# A minibinder against a head decoration protein

## The starting design

The starting design was a 64-residue, three-helix minibinder against a head decoration protein from a Parcubacteria group bacterium. Every structure and binding effect here was computed, and none was measured.

Target sequence: MALECILVYETEMPVPFTVGNTSAIPKGSILTLSDPMTVAITTGDTDVVAGIAAEEKIASDGKTKIAVYRRGIFKGFAGAGGVVAGNALITDTATGAANELAAADINSENIVGRALETALDTESFLFELMPFTVNLA

Starting binder sequence: MSPEEEREFLERARGKTKEQLRRFLASPERQAQSPEFQPSEENRRNTARAYELALQALREKEAQ

Below, residues numbered up to 64 belong to the binder, and those from 80 upward to the target.

F9 and R12 on helix 1, with K16 in the following loop, lay along the target's T118–E123 stretch, where both basic residues formed salt bridges with E123. On helix 2, F24 packed against V84 and L120, while S27, R30 and Q31 hydrogen-bonded to the target's backbone. F37, in the next loop, rested on A88, R114 and F132, and helix 3 met V84–G86. Each variant was made from the best design so far and compared with it.

## Contacts along the three helices

The first variant combined Q31N and A50I. Q31 had a backbone-to-backbone hydrogen bond with A104, and A50 only grazed V84 and T118. The predicted outcome was a gain in binding, and both edits were kept. N31 hydrogen-bonded to N87 and I50 packed on T118, although S27 lost its bond to G81. The shorter amide may have suited N87, and the larger hydrophobic side chain may have filled a gap.

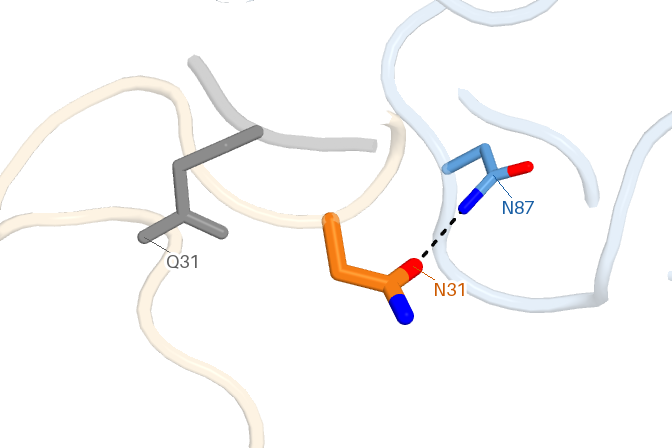
Q31N beside the target's N87, with the old side chain in gray, the new one in orange and target residues in blue. The close-ups each come from a single predicted structure, whose polar contacts are dashed; the text follows the consensus of the predictions, so the two can differ.

Next came R12S, L21M and E29R. R12 had bonded to the T118 backbone and paired with E123, while L21 brushed L120 and E29 brushed A104 and D105. With these edits, predicted binding weakened sharply, and they were dropped. The binder had no reliable placement. Serine lacks arginine's reach and charge, which makes R12S the likeliest cause.

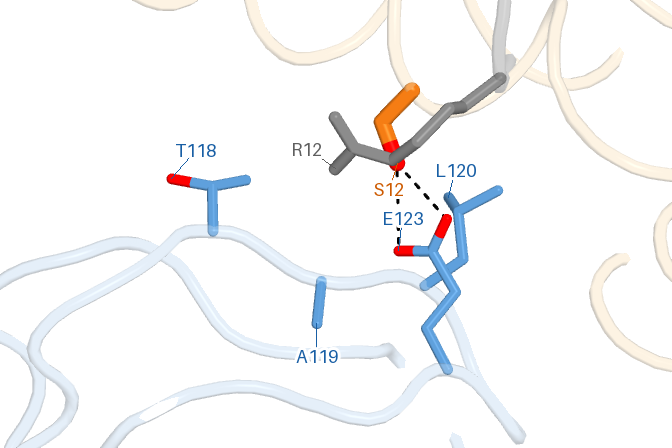
R12S with the target's T118, A119, L120 and E123.

A13I, L21E and S27F changed marginal contacts: A13 and L21 with L120, and S27 with G81. The prediction flagged a possible large loss of affinity, and the variant was set aside. Its position on the target was uncertain. Added bulk may have crowded the interface, or a charge may have been unwelcome beside the nonpolar L120.

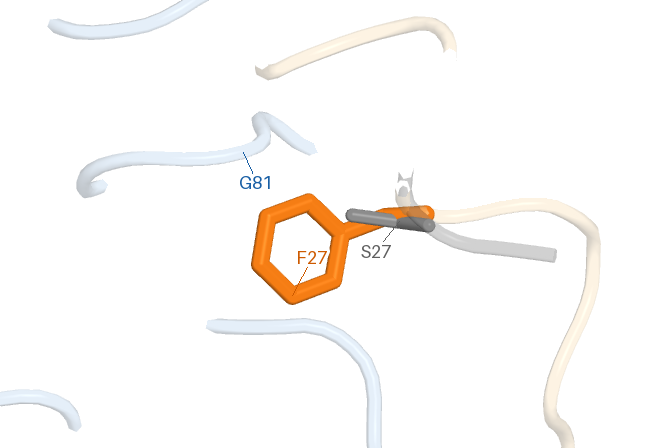
S27F beside the target's G81.

K16R was paired with T47S. K16 had packed on L120 and E123, hydrogen-bonded to T122 and the D121 backbone, and formed a salt bridge with E123. T47 had packed on V84. The computed outcome was a decline, so neither edit was kept. R16 retained the hydrogen bonds but lost E123, R12 no longer packed on E123, and S47 hardly reached V84. The weakened hold on E123 may account for the result.

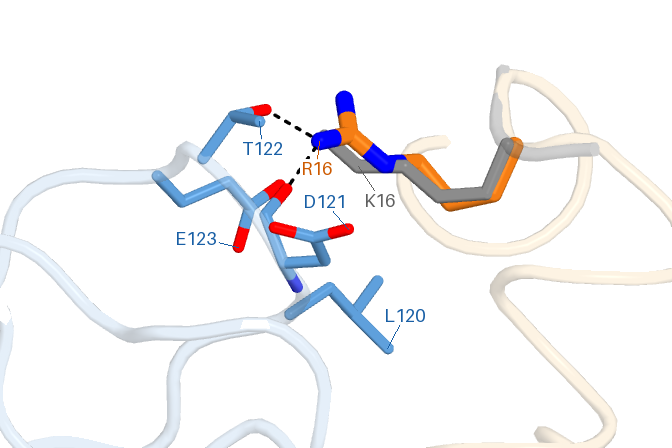
K16R with the target's L120, D121, T122 and E123.

K18I, S27N and N43E followed. S27 skimmed G81, while K18 and, by this stage, N43 had no lasting target contact. This variant was predicted to bind more tightly and became the best design so far. I18 and N27 made no consistent contact, E43 lightly touched R114, and F37 gained packing on I111. An acid near R114 may have helped, but the contacts explained little.

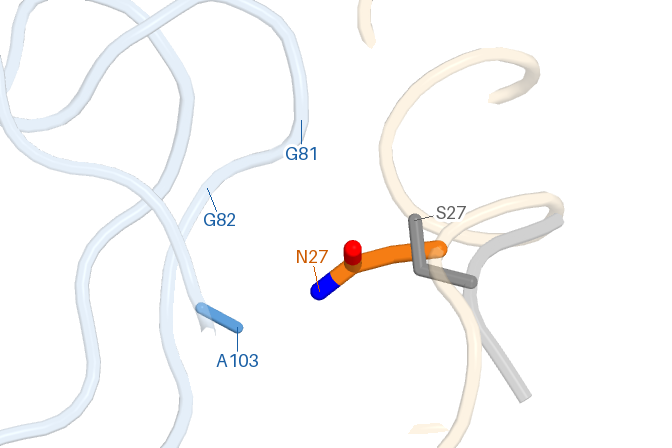
S27N near the target's G81, G82 and A103.

## The face over L120 and the nearby loops

F9Y, K16G and E36D altered F9, which packed on T118 and L120, K16, which held L120–E123, and E36, which had no regular partner. Binding was expected to fall steeply, and the edits were discarded. No dependable pose emerged. Glycine removes the whole lysine side chain and loosens the backbone, though tyrosine's hydroxyl could also have hurt.

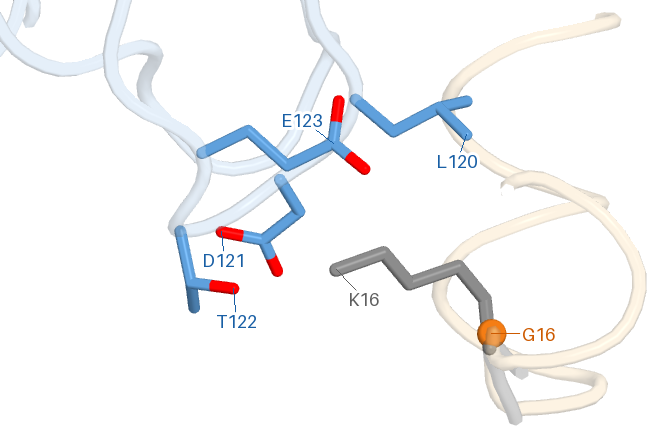
K16G laid onto the earlier design's pose, with the target's L120–E123.

R23K, F24Q and F37L were tried together. R23 had packed on A80, F24 on G82, V84 and L120, and F37 on A88, I111, F132 and V134. The predicted outcome was a large loss, and the variant was dropped. It could not be placed with confidence. A polar glutamine between V84 and L120 was a plausible cause, since it would cover them less well than a phenyl ring.

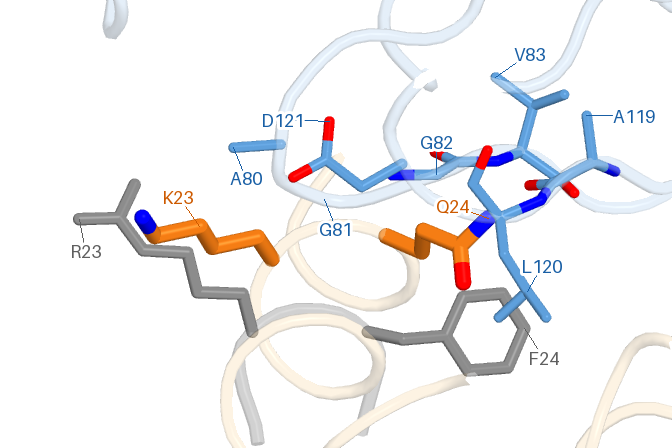
F24Q and R23K laid onto the earlier pose, near the target's A80–V83 and A119–D121.

F9L, K16R and Q20M changed the side chains lying on T118 and L120, on L120–E123, and on D121, respectively. With them, modelled binding weakened greatly, and none was kept. No clear binding arrangement was found. Leucine offers less surface than phenylalanine and methionine is a poor partner for aspartate, so several losses may have added up.

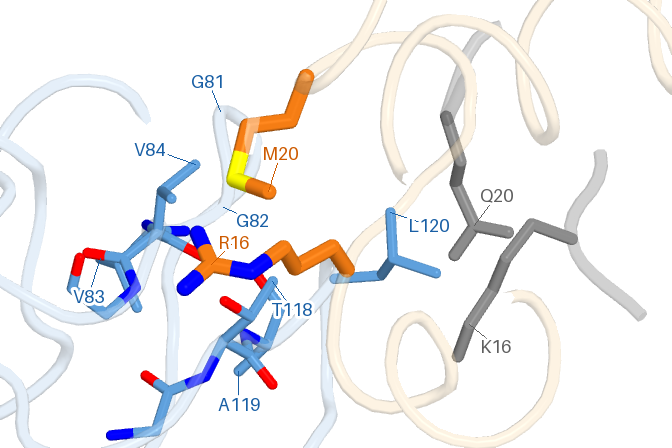
K16R and Q20M laid onto the earlier pose, with the target's G81–A85 and E117–L120.

Another variant carried Q20K, F24Y and Q33E. Q20 had rested on D121, F24 on G82, V84 and L120, and Q33 on I106. The prediction pointed to a possible major loss of affinity, so the edits were left out. The pose was unresolved. Tyrosine may have buried a hydroxyl without a partner, and any attraction between K20 and D121 was apparently not enough to compensate.

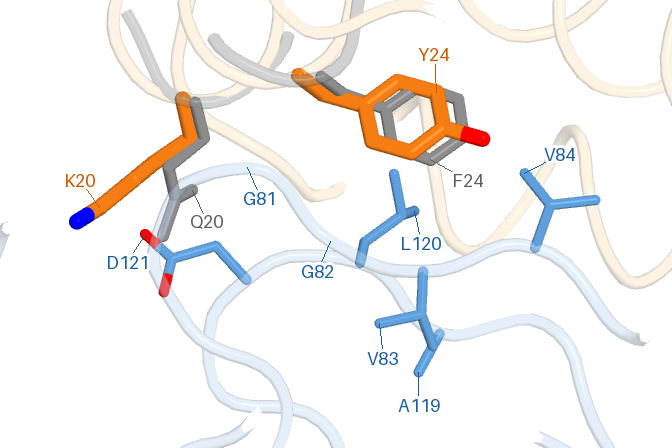
F24Y and Q20K laid onto the earlier pose, near the target's G81–V84 and A119–D121.

F9Y and R12I both lay on helix 1, where F9 covered T118 and L120, and R12 bonded to the T118 backbone and E123. The computed outcome was a severe decline, and the pair was discarded. There was no trustworthy pose. Isoleucine can make neither of arginine's polar interactions, although its effect could not be separated from that of F9Y.

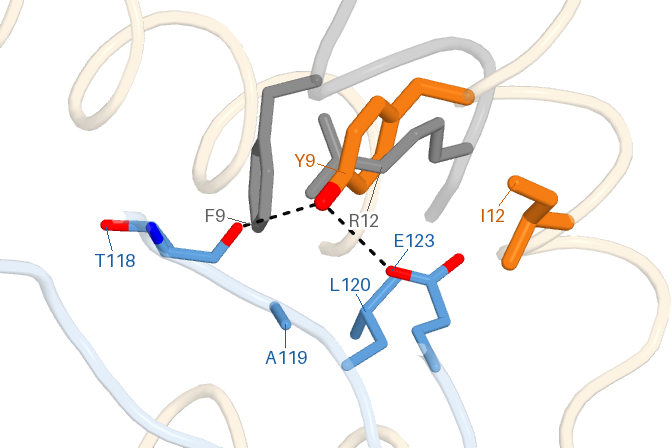
R12I and F9Y with the target's T118, A119, L120 and E123.

R12G, K16L and Q20V replaced both salt-bridge partners of E123, along with the glutamine on D121. The variant was predicted to bind far less tightly and was dropped. It had no well-defined position, probably because this acidic stretch had lost its complementary polar side chains.

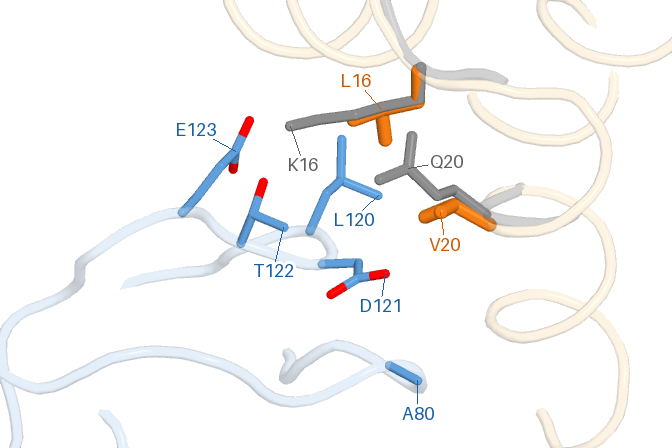
K16L and Q20V laid onto the earlier pose, with the target's A80 and L120–E123.

N27W and P28H changed helix 2 residues that had no persistent target contact. Binding was expected to fall sharply, and neither edit was kept. W27 packed on A103, H28 found no partner, and salt bridges appeared from R23 to D121 and from R30 to D105. These added contacts did not explain the loss, though S27F had also put a large ring here in a much poorer variant.

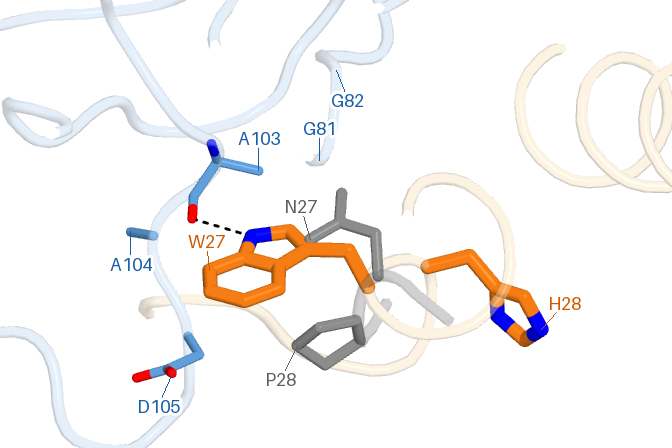
N27W and P28H near the target's G81, G82 and A103–D105.

Q20R, F24T and E36L altered Q20 on D121, F24 on G82, V84 and L120, and the unengaged E36. The predicted outcome was a heavy loss, and the variant was set aside. Its placement was unreliable. Threonine was probably too small and polar to replace the ring at position 24.

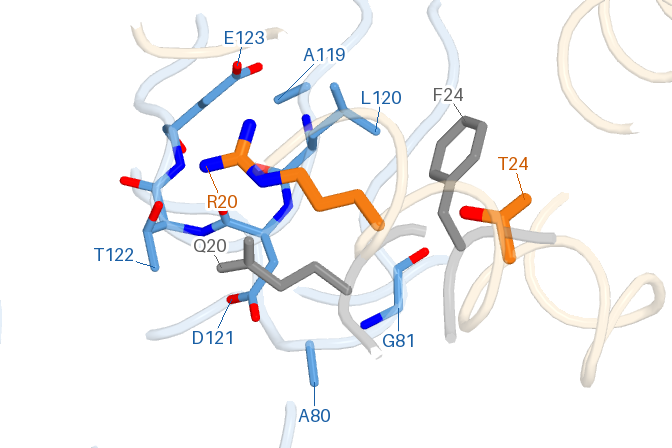
Q20R and F24T laid onto the earlier pose, near the target's A80, G81 and A119–E123.

## The loop after helix 2 and the flanking helices

P28V, F37L and T47S came next. P28 had no stable contact, F37 packed on A88, I111, F132 and V134, and T47 packed on V84. With these edits, predicted binding improved, and all three were carried forward. The pose shifted: L37 packed on D105 and L136, V28 and S47 grazed V84, Q20 hydrogen-bonded to D121, and N27 bonded to the G81 backbone. Removing proline may have let helix 2 settle better. F37L and T47S had both appeared in poorer variants, so their effects may have depended on the accompanying edits.

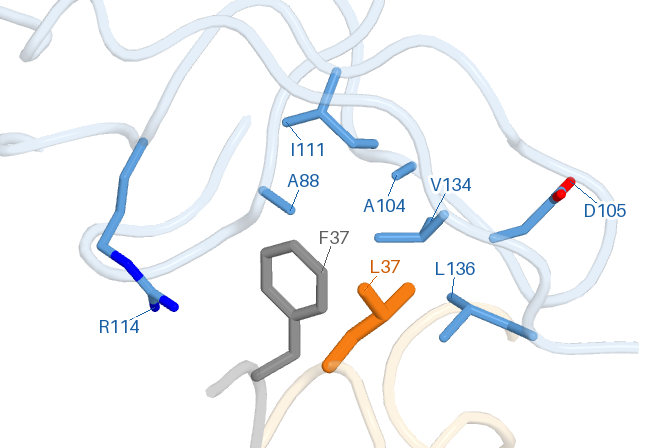
F37L among the target's A88, D105, I111, R114, V134 and L136.

K16R was then combined with A57V. K16 still held L120–E123, and A57 had no steady partner. The prediction suggested little or no change in affinity, and the best design so far stayed in place. R16 kept the E123 salt bridge this time but lost the bond to T122, Q20 lost its bond to D121, and V57 remained unengaged. Arginine seemed tolerable here when it preserved the charge pair.

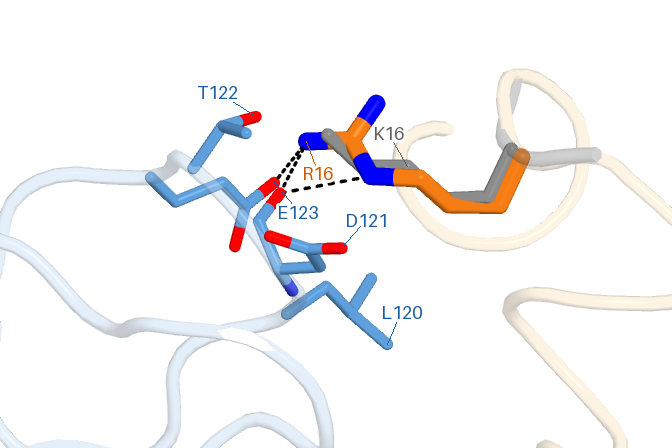
K16R against the target's L120, D121, T122 and E123.

L37K, E43R and S47H replaced a leucine packed on D105 and L136, a glutamate just touching G86, and a serine just touching V84. The computed outcome was a large decline, and the edits were dropped. K37 made no lasting contact, R43 packed on G86 and bonded to its backbone, and H47 packed on V84. Lost hydrophobic packing and added positive charge near R114 may have outweighed the new contacts.

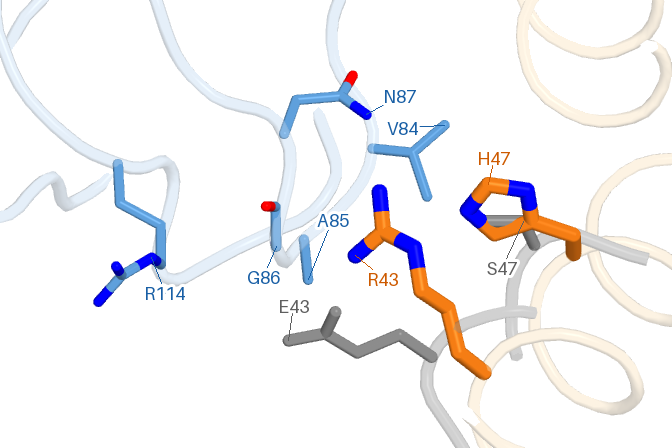
E43R and S47H with the target's V84–N87 and R114.

R12N, F24Y and N46I changed R12 on T118 and E123, F24 on G82, V84 and L120, and N46, which brushed V84. This variant was predicted to bind much less tightly and was discarded. No convincing pose was found. Losing the arginine's charge or adding a hydroxyl to the ring could each have been responsible.

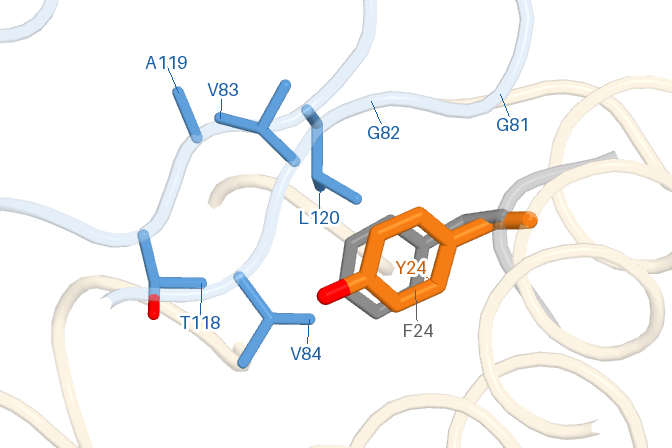
F24Y between the target's G81–V84 and T118–L120.

T17S, E36I and Q38P all lay in loops. E36 by now packed on I106 and L136, while T17 and Q38 had no consistent contacts. Binding was expected to rise, and the edits were kept. I36 packed on A88, I111, F132 and V134, the patch F37 had once covered. L37 moved from D105 to A88, N31 gained A103, and S34 gained D105. Isoleucine probably suited this hydrophobic patch, and P38 may have stiffened the loop, although neither it nor S17 steadily touched the target.

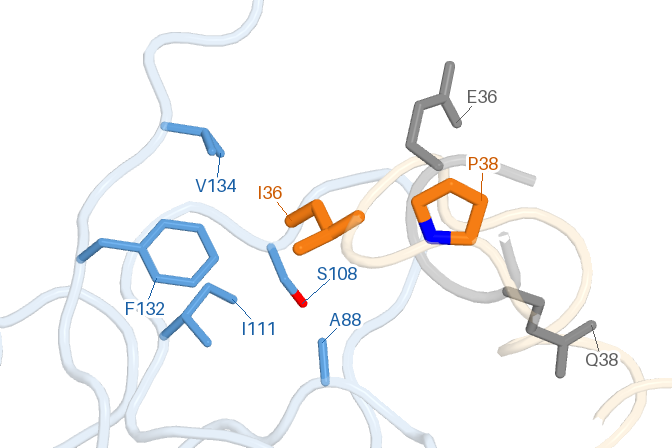
E36I with the target's A88, S108, I111, F132 and V134, the old binder laid onto the new pose.

F9I was paired with N31W. F9 had packed on T118 and L120, and N31 had packed on A103 and hydrogen-bonded to N87 and the A104 backbone. The predicted outcome was a loss, and the pair was not kept. I9 retained only T118, while W31 packed on V84, G86 and N87 without the hydrogen bonds. F24 gained T118 and P35 gained I106 and L136, but S34 lost D105 and I36 lost F132. The new packing seemingly did not repay what was given up.

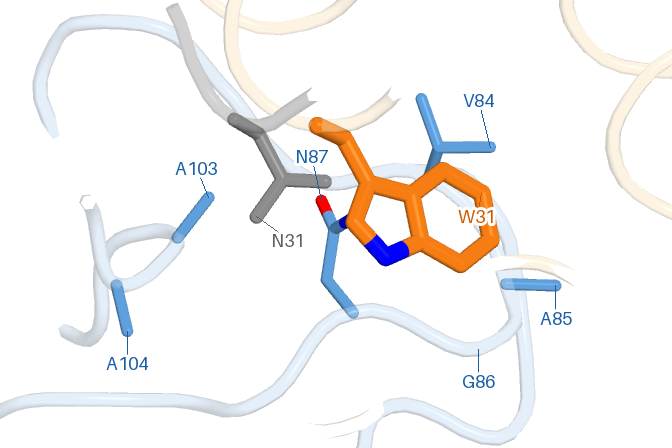
N31W with the target's V84–N87, A103 and A104.

## The final design

The best design overall was the variant that added T17S, E36I and Q38P, on top of Q31N, A50I, K18I, S27N, N43E, P28V, F37L and T47S. It was predicted to bind far better than the starting design, with a confidently modelled interface.

Final binder sequence: MSPEEEREFLERARGKSIEQLRRFLANVERNAQSPILPPSEEERRNSARIYELALQALREKEAQ

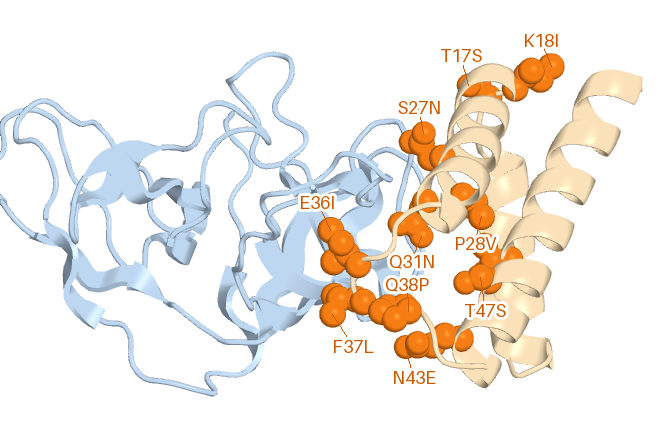
The final complex, with the target in pale blue, the binder in pale orange and side chains that differ from the start as orange spheres.

## What the target wants from a binder

Because edits came in groups, the preferences at single positions are inferences. Along the target's T118–E123 stretch, the predictions favored long basic side chains at binder positions 12 and 16 to pair with E123, and glutamine at 20 for D121. They favored phenylalanine at 9 and 24 to cover T118, L120 and V84, with isoleucine at 50 also on T118.

On helix 2, the favored design used small amides for hydrogen bonds, N27 to G81 and N31 to N87 and A104. Its hydrophobic I36 and L37 covered the patch formed by A88, I111, F132 and V134, and salt bridges joined R30 to D105 and E43 to R114.

The predictions argued against removing the charge at 12 or 16, replacing either phenylalanine even with tyrosine, placing large rings at 27 or 31, and adding positive charge at 37 and 43 together. Extra contacts alone did not ensure better predicted binding.